# Antibody Fv substitutions against a flavin reductase

Target, a flavin reductase from an unclassified Micromonospora (possibly one domain of it): MEPHRPLKPLWVCAGCGDPWPCAVARLLLRARHETDRVRLYVLLTAVFAQAARDLYTLNPYDTPRPHALFARFVDWSDPRFR

Starting Fv, numbered sequentially along each chain: VH: QVQLQQSDAELVKPGASVKISCKASGYNFTDDAIHWAKQKPEQGLEWIGYINPFNGKTKYNEKFKGKATLTADKSSSTAYMQLNSLTSEDSAVYFCKRKIVDHWGQGTTLTVSS VL: DIQMTQSPASLSVSVGETVTITCRASENIYSHLAWYQQKQGKSPQLLVYAASILADGVPSRFSGSGSGTQYSLKINSLQSEDFGSYYCQHFFNRPFTFGGGTRLEIK

This is the structural model for those sequences.
Amino acid sequence: MEPHRPLKPLWVCAGCGDPWPCAVARLLLRARHETDRVRLYVLLTAVFAQAARDLYTLNPYDTPRPHALFARFVDWSDPRFR
Amino acid sequence: QVQLQQSDAELVKPGASVKISCKASGYNFTDDAIHWAKQKPEQGLEWIGYINPFNGKTKYNEKFKGKATLTADKSSSTAYMQLNSLTSEDSAVYFCKRKIVDHWGQGTTLTVSS
Amino acid sequence: DIQMTQSPASLSVSVGETVTITCRASENIYSHLAWYQQKQGKSPQLLVYAASILADGVPSRFSGSGSGTQYSLKINSLQSEDFGSYYCQHFFNRPFTFGGGTRLEIK
């Protein structure tokens, strides 16, 4: 059972309700991929794609801009800066 | 089986403090946030805040800052909410809940009476 | 803070009727909405999340709909066990505010 997992298709943290990945989820993801941060980055681009599809399906006329959604899901994990 | 067992009803005087407990069982306590809500008869539900037992971090509804303090004890799998400087406006049923949309405790009735 | 305006505040209906309860958000919540049922003296129970997804074990006579700022819960063919109070709650950003509630009573 994964703590602080996304509540799909909303993509809020199922535990706390903050936008996923929440602060705790980010810490756990970094810890799990401590030796392979590039793999984490690649994984999160796939997760971004799923989230974009879910959010578009829920709200086809009010979808977040792709740049903002990419920043939320992926940019914090950029291996060049950590 | 997930269970949130809250402490018994409280009758207290204005100006006092009270600490309501919420004991979790049936899952790993540090895996999920514990949220708290207030329900007054006739006025509905209000979200108070949450605590992440994993790291002790809290987020509060601004309306309840200074009124409520959320804590968690990992060793006893128990979350607490302390309410300070009680007035009759604090008389309500208080619920804890696991996760944003998941299991609720049974509620704790607080009566503040002079 | 996002305000949730729920209507009606109360409703008297007979078994077998169809009921619609509405919630209006003060700003777009992007389907980040849940519906709860609360029976007298009990804790709330989840009916619907993400505006339209039925929680496990909830009868199919319940359905949620809406988008943007306007959301509805529909109860088809009302049963005697459906009487009680209903609340919406949004999860778009903190604080996660509730609607004022709807009391559903037997006519």

All structures and binding effects here, however plausible, are computed rather than measured.

## VH F54Y and VL S31G

With VH F54Y and VL S31G, predicted binding is reduced. The CDR-H2 tyrosine covers target V24 and L28 as phenylalanine does. In CDR-L1, glycine gives up serine's packing on target L58 and hydrogen bond to N59, which may be the greater cost. The starting Fv remains the best design so far.

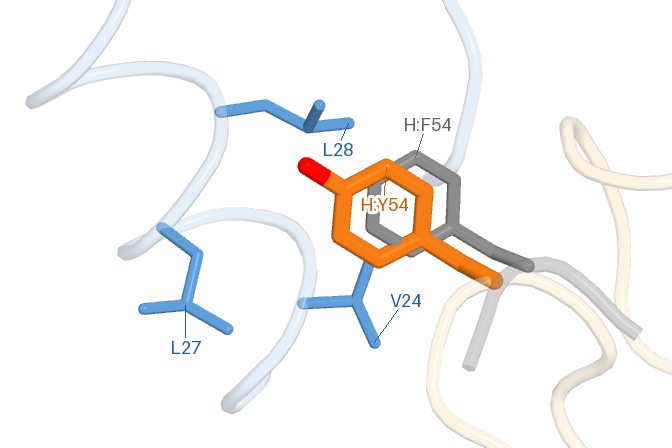
VH F54Y beside target V24, L27 and L28, with the old side chain gray, the new one orange and target residues blue. Here and below, any dashes link polar atoms that lie close in one sampled model; the description keeps to bonds found in a majority of the models.

## VH Y50G and VL S31D

Pairing VH Y50G with VL S31D makes predicted binding much weaker. Glycine removes a CDR-H2 ring that lies against target C16 and D18 and hydrogen bonds to D18, while aspartate brings charge to a position beside the hydrophobic target L58. Either could hurt, but the complex is too uncertain to show new contacts.

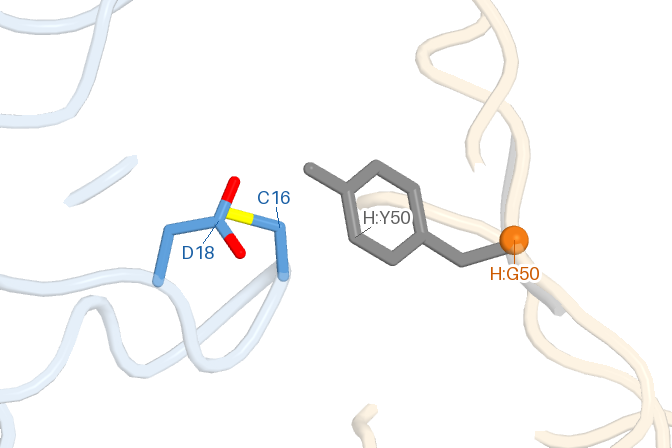
VH Y50G overlaid on the earlier design's pose, with target C16 and D18.

## VL S31Y and VL H32N

The design with VL S31Y and H32N ranks worse. VL Y31 still contacts target L58 and hydrogen bonds to its backbone, replacing the bond to N59. VL N32 rests on target L10, as histidine does. Elsewhere, VL I53 leaves target P9 and other contacts form, so no single cause stands out.

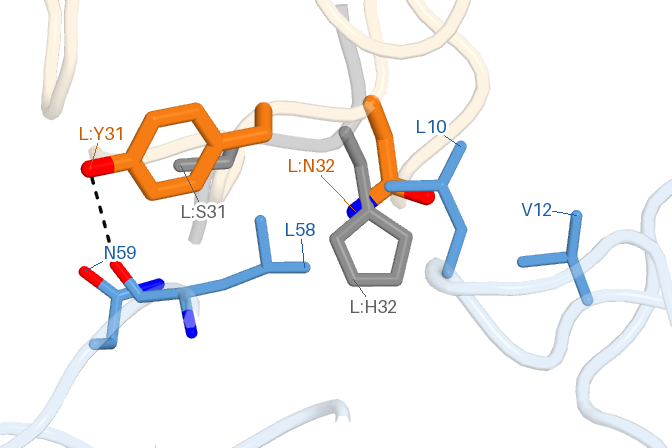
VL S31Y and H32N with target L10, V12, L58 and N59.

## VH Y50D and VL S31G

Computed binding goes down sharply with VH Y50D and VL S31G, and no reliable pose emerges. Aspartate replaces the ring with a negative charge that would probably repel target D18. Glycine again removes the side chain that meets target L58 and N59.

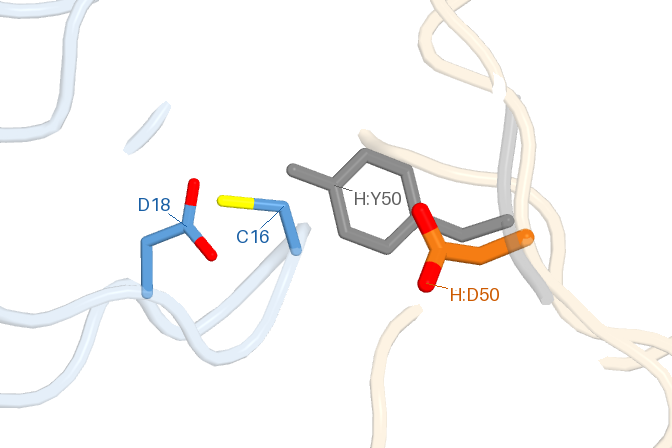
VH Y50D with target C16 and D18.

## VH Y50F and VL I53L

Together, VH Y50F and VL I53L come out behind in the prediction. Phenylalanine keeps the contact with target C16 but, lacking a hydroxyl, no longer engages D18. The CDR-L2 leucine sits on target P9 like isoleucine, so the lost D18 interactions are the more visible explanation.

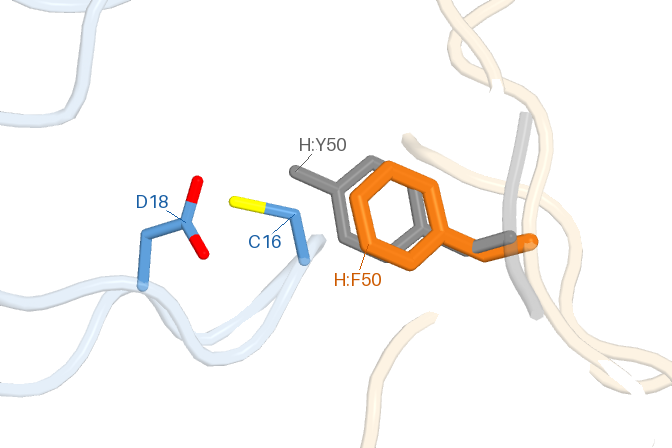
VH Y50F with target C16 and D18.

## VL S31K and VL H32P

For VL S31K with H32P, predicted binding is greatly reduced and the Fv cannot be placed with confidence. A long, charged lysine replaces the small serine at target L58 and N59. Proline removes the histidine resting on target L10 and may also distort CDR-L1.

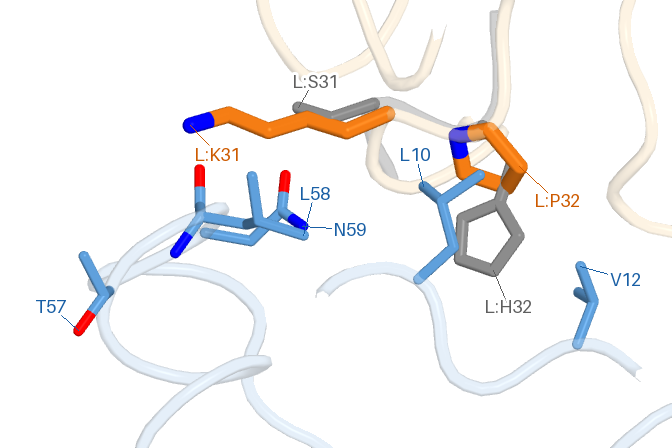
VL H32P and S31K overlaid on the earlier design's pose, with target L10, V12, T57, L58 and N59.

## VL Y30F and VL F96L

Predicted binding is weaker with VL Y30F and F96L. VL F30 stays against target N59 and D62, but the backbone hydrogen bond to N59 disappears. In CDR-L3, leucine loses the contact with target G17. VH H35, Y50 and I100 also shed contacts with target G15, C16 and D18, suggesting a looser hold on that loop.

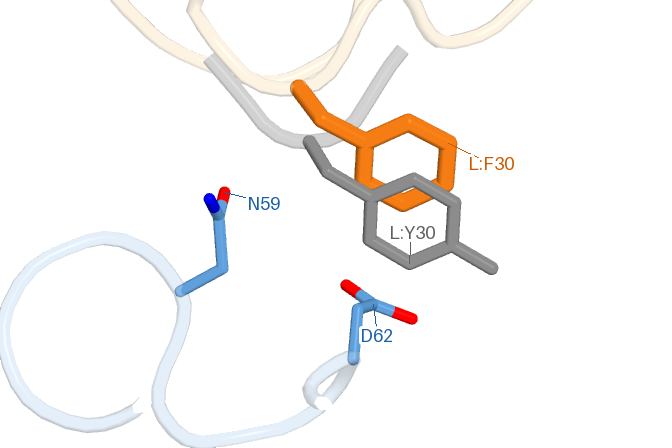
VL Y30F with target N59 and D62.

## VH V101I and VL Y30Q

With VH V101I and VL Y30Q, predicted binding is improved. In CDR-H3, valine only grazes target L7, whereas the larger isoleucine packs against it. Glutamine preserves tyrosine's backbone hydrogen bond to target N59 and its contacts with N59 and D62, a polar patch that plausibly suits an amide. The added hydrophobic contact may explain the gain, though neither substitution is tested alone. Both carry forward in the best design so far.

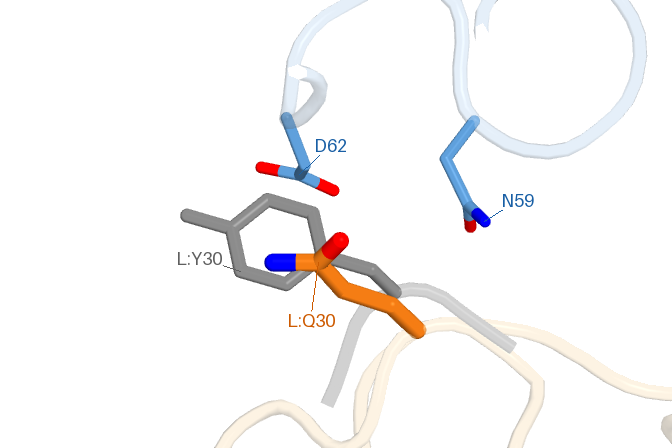
VL Y30Q with target N59 and D62.

## VH K99N and VL F96H

Adding VH K99N and VL F96H makes computed binding go up. Asparagine keeps the CDR-H3 contacts with target A14 and G15 and removes a positive charge that lies near target R5 in the starting design. VL H96 leaves target G17 and only brushes C16.

The surroundings shift too. VH D32 forms a salt bridge with target R5 and VH D31 a backbone hydrogen bond with target H4, although VH R98 now sits near the like-charged R5. Some contacts with the target loop vanish, including VH Y50's hydrogen bond to D18, so that bond appears dispensable here. A better fit to the target's N-terminal stretch may outweigh the losses. This becomes the best design so far, and later designs build on it.

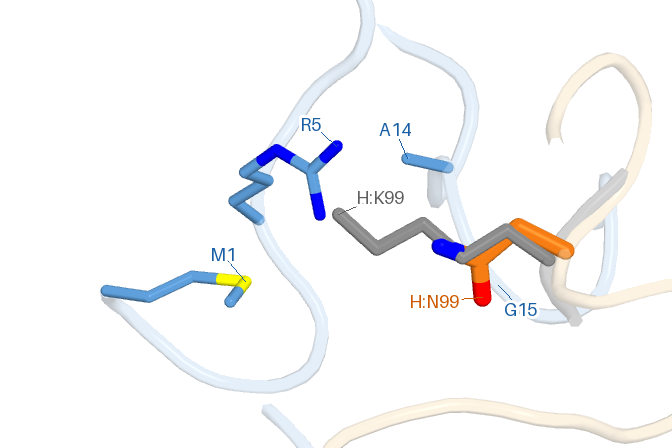
VH K99N with target M1, R5, A14 and G15.

## VH H35T and VH F54A

The combination of VH H35T and F54A ranks far worse. In CDR-H1, threonine loses histidine's hydrogen bond to the target G15 backbone and its contact with C16. Alanine no longer covers target V24 and L28. Both side chains are probably too short, and new contacts from VH D32 and A33 do not compensate.

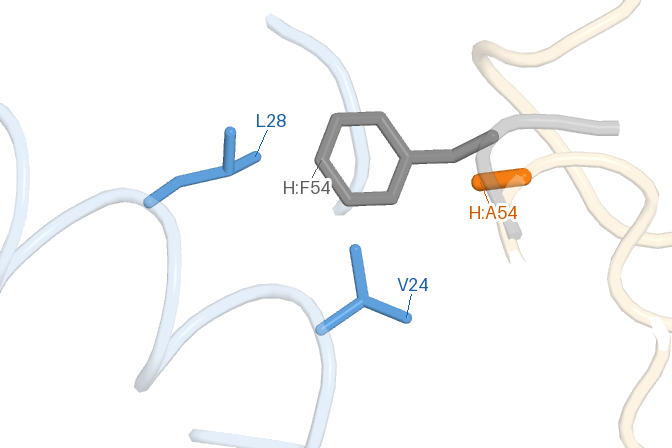
VH F54A with target V24 and L28.

## VL S31T and VL F91E

Introducing VL S31T and F91E leaves predicted binding much weaker, without a dependable pose. VL F91, in CDR-L3, nestles against target L7, L10 and V12, where a charged glutamate would likely be costly to bury. Threonine beside target L58 is chemically milder, but its share is unknown.

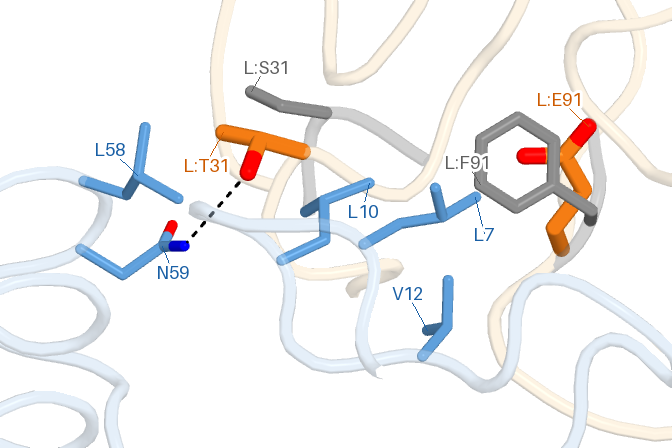
VL S31T and F91E with target L7, L10, V12, L58 and N59.

## VL N28L and VL S31Y

Computed binding goes down with VL N28L and S31Y. Leucine cannot make asparagine's hydrogen bond to target D62. Tyrosine extends the contact at target L58 to N59, but VL Q30's backbone bond to N59 and VH D32's salt bridge with target R5 are lost. These polar losses seem to outweigh contacts regained at target G15, C16 and D18.

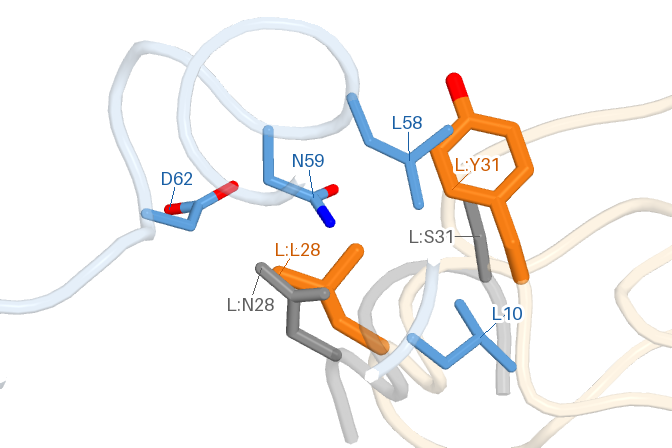
VL S31Y and N28L with target L10, L58, N59 and D62.

## VH N52S and VH I100V

With VH N52S and I100V, predicted binding is essentially unchanged. Serine, like asparagine, only skims target H4 and V24. Valine loses isoleucine's reach to target L7 and C16, but keeps A14 and G17 and adds a backbone hydrogen bond with G15 to the one with A14. The trade looks even, and neither substitution is kept.

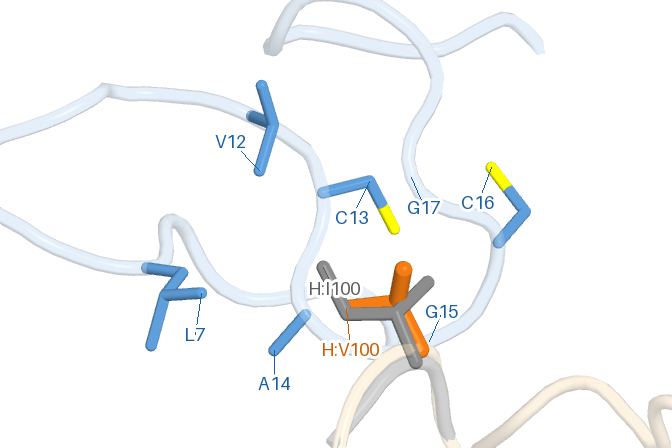
VH I100V with target L7, V12, C13, A14, G15, C16 and G17.

## VH I101W and VL H32T

The design carrying VH I101W and VL H32T comes out far behind in the prediction. The new residues still contact target L7 and L10, respectively. However, VH D32 loses its salt bridge to target R5, and VH A33 and I100 lose packing on target G15 and A14. Tryptophan's bulk may displace its neighbors, but the contacts do not fully explain so large a drop.

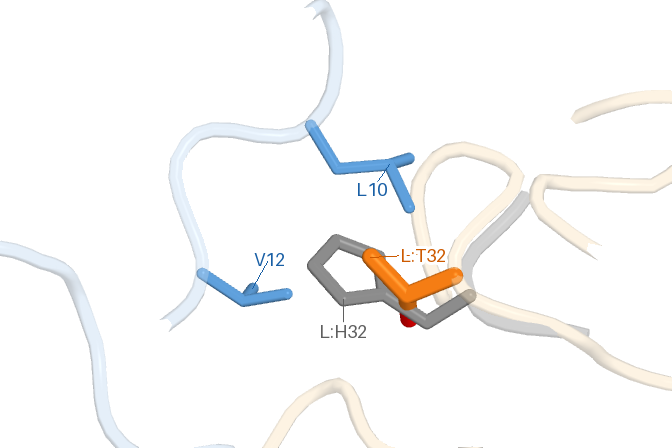
VL H32T with target L10 and V12.

## VH N55F and VL Y49R

Predicted binding is strongly reduced by VH N55F with VL Y49R. In CDR-H2, phenylalanine packs on target V24 and L27, where asparagine hardly makes contact. In the VL framework, arginine trades tyrosine's packing on target L7 for a hydrogen bond to the K8 backbone. Uncovering L7 and adding positive charge near a lysine may be the larger effect.

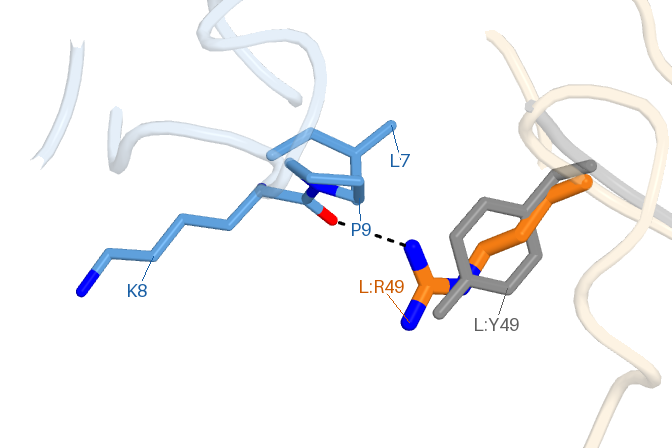
VL Y49R with target L7, K8 and P9.

## VH I100N and VL Q30D

Combining VH I100N with VL Q30D ranks much worse and yields no trustworthy pose. Asparagine puts a polar group where isoleucine meets target L7, A14, C16 and G17. Aspartate places a negative charge beside target D62. Both are plausible mismatches.

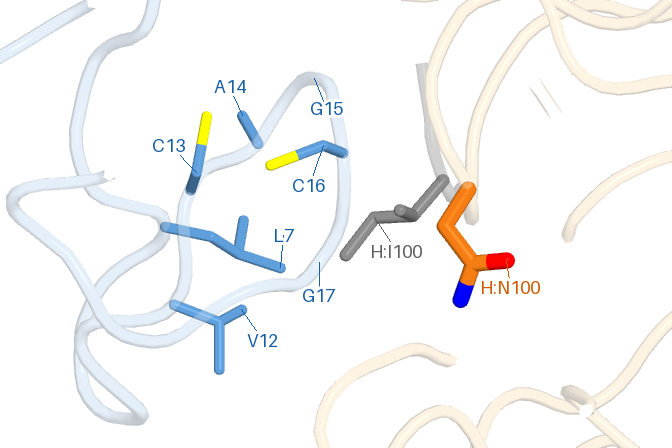
VH I100N overlaid on the earlier design's pose, with target L7, V12, C13, A14, G15, C16 and G17.

## Final design

The best design overall carries VH K99N and V101I with VL Y30Q and F96H. Its predicted binding is far stronger than the starting Fv's, and its modelled interface is moderately confident.

Final sequence: VH: QVQLQQSDAELVKPGASVKISCKASGYNFTDDAIHWAKQKPEQGLEWIGYINPFNGKTKYNEKFKGKATLTADKSSSTAYMQLNSLTSEDSAVYFCKRNIIDHWGQGTTLTVSS VL: DIQMTQSPASLSVSVGETVTITCRASENIQSHLAWYQQKQGKSPQLLVYAASILADGVPSRFSGSGSGTQYSLKINSLQSEDFGSYYCQHFFNRPHTFGGGTRLEIK

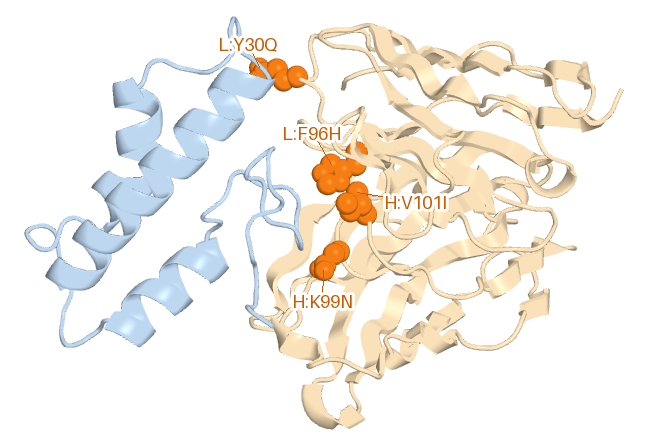
The whole final complex, with the target pale blue, the Fv pale orange and side chains that differ from the start as orange spheres.

## What this target wants

Because the substitutions come in pairs, preferences at single positions are inferences. The predictions favor hydrophobic cover for target L7, L10 and V12, supplied by aromatic VL Y49 and F91 and by VH I100 and I101, with VL H32 also on L10. VH F54 covers target V24 and L28.

Along the target loop from A14 to D18, they favor isoleucine or valine at VH 100 with its backbone bond to A14, histidine at VH 35, tyrosine at VH 50 and a salt bridge from VL R94 to D18. Near target R5, they favor acidic VH D32 and, in combination with VL H96, a neutral residue at VH 99. Target N59 and D62 pair well with uncharged polar VL N28 and Q30, while small VL S31 meets L58.

The predictions argue against charge on the hydrophobic patch, acids beside target D18 or D62, short side chains at VH 35, 50 and 54, tryptophan at VH 101 and proline at VL 32.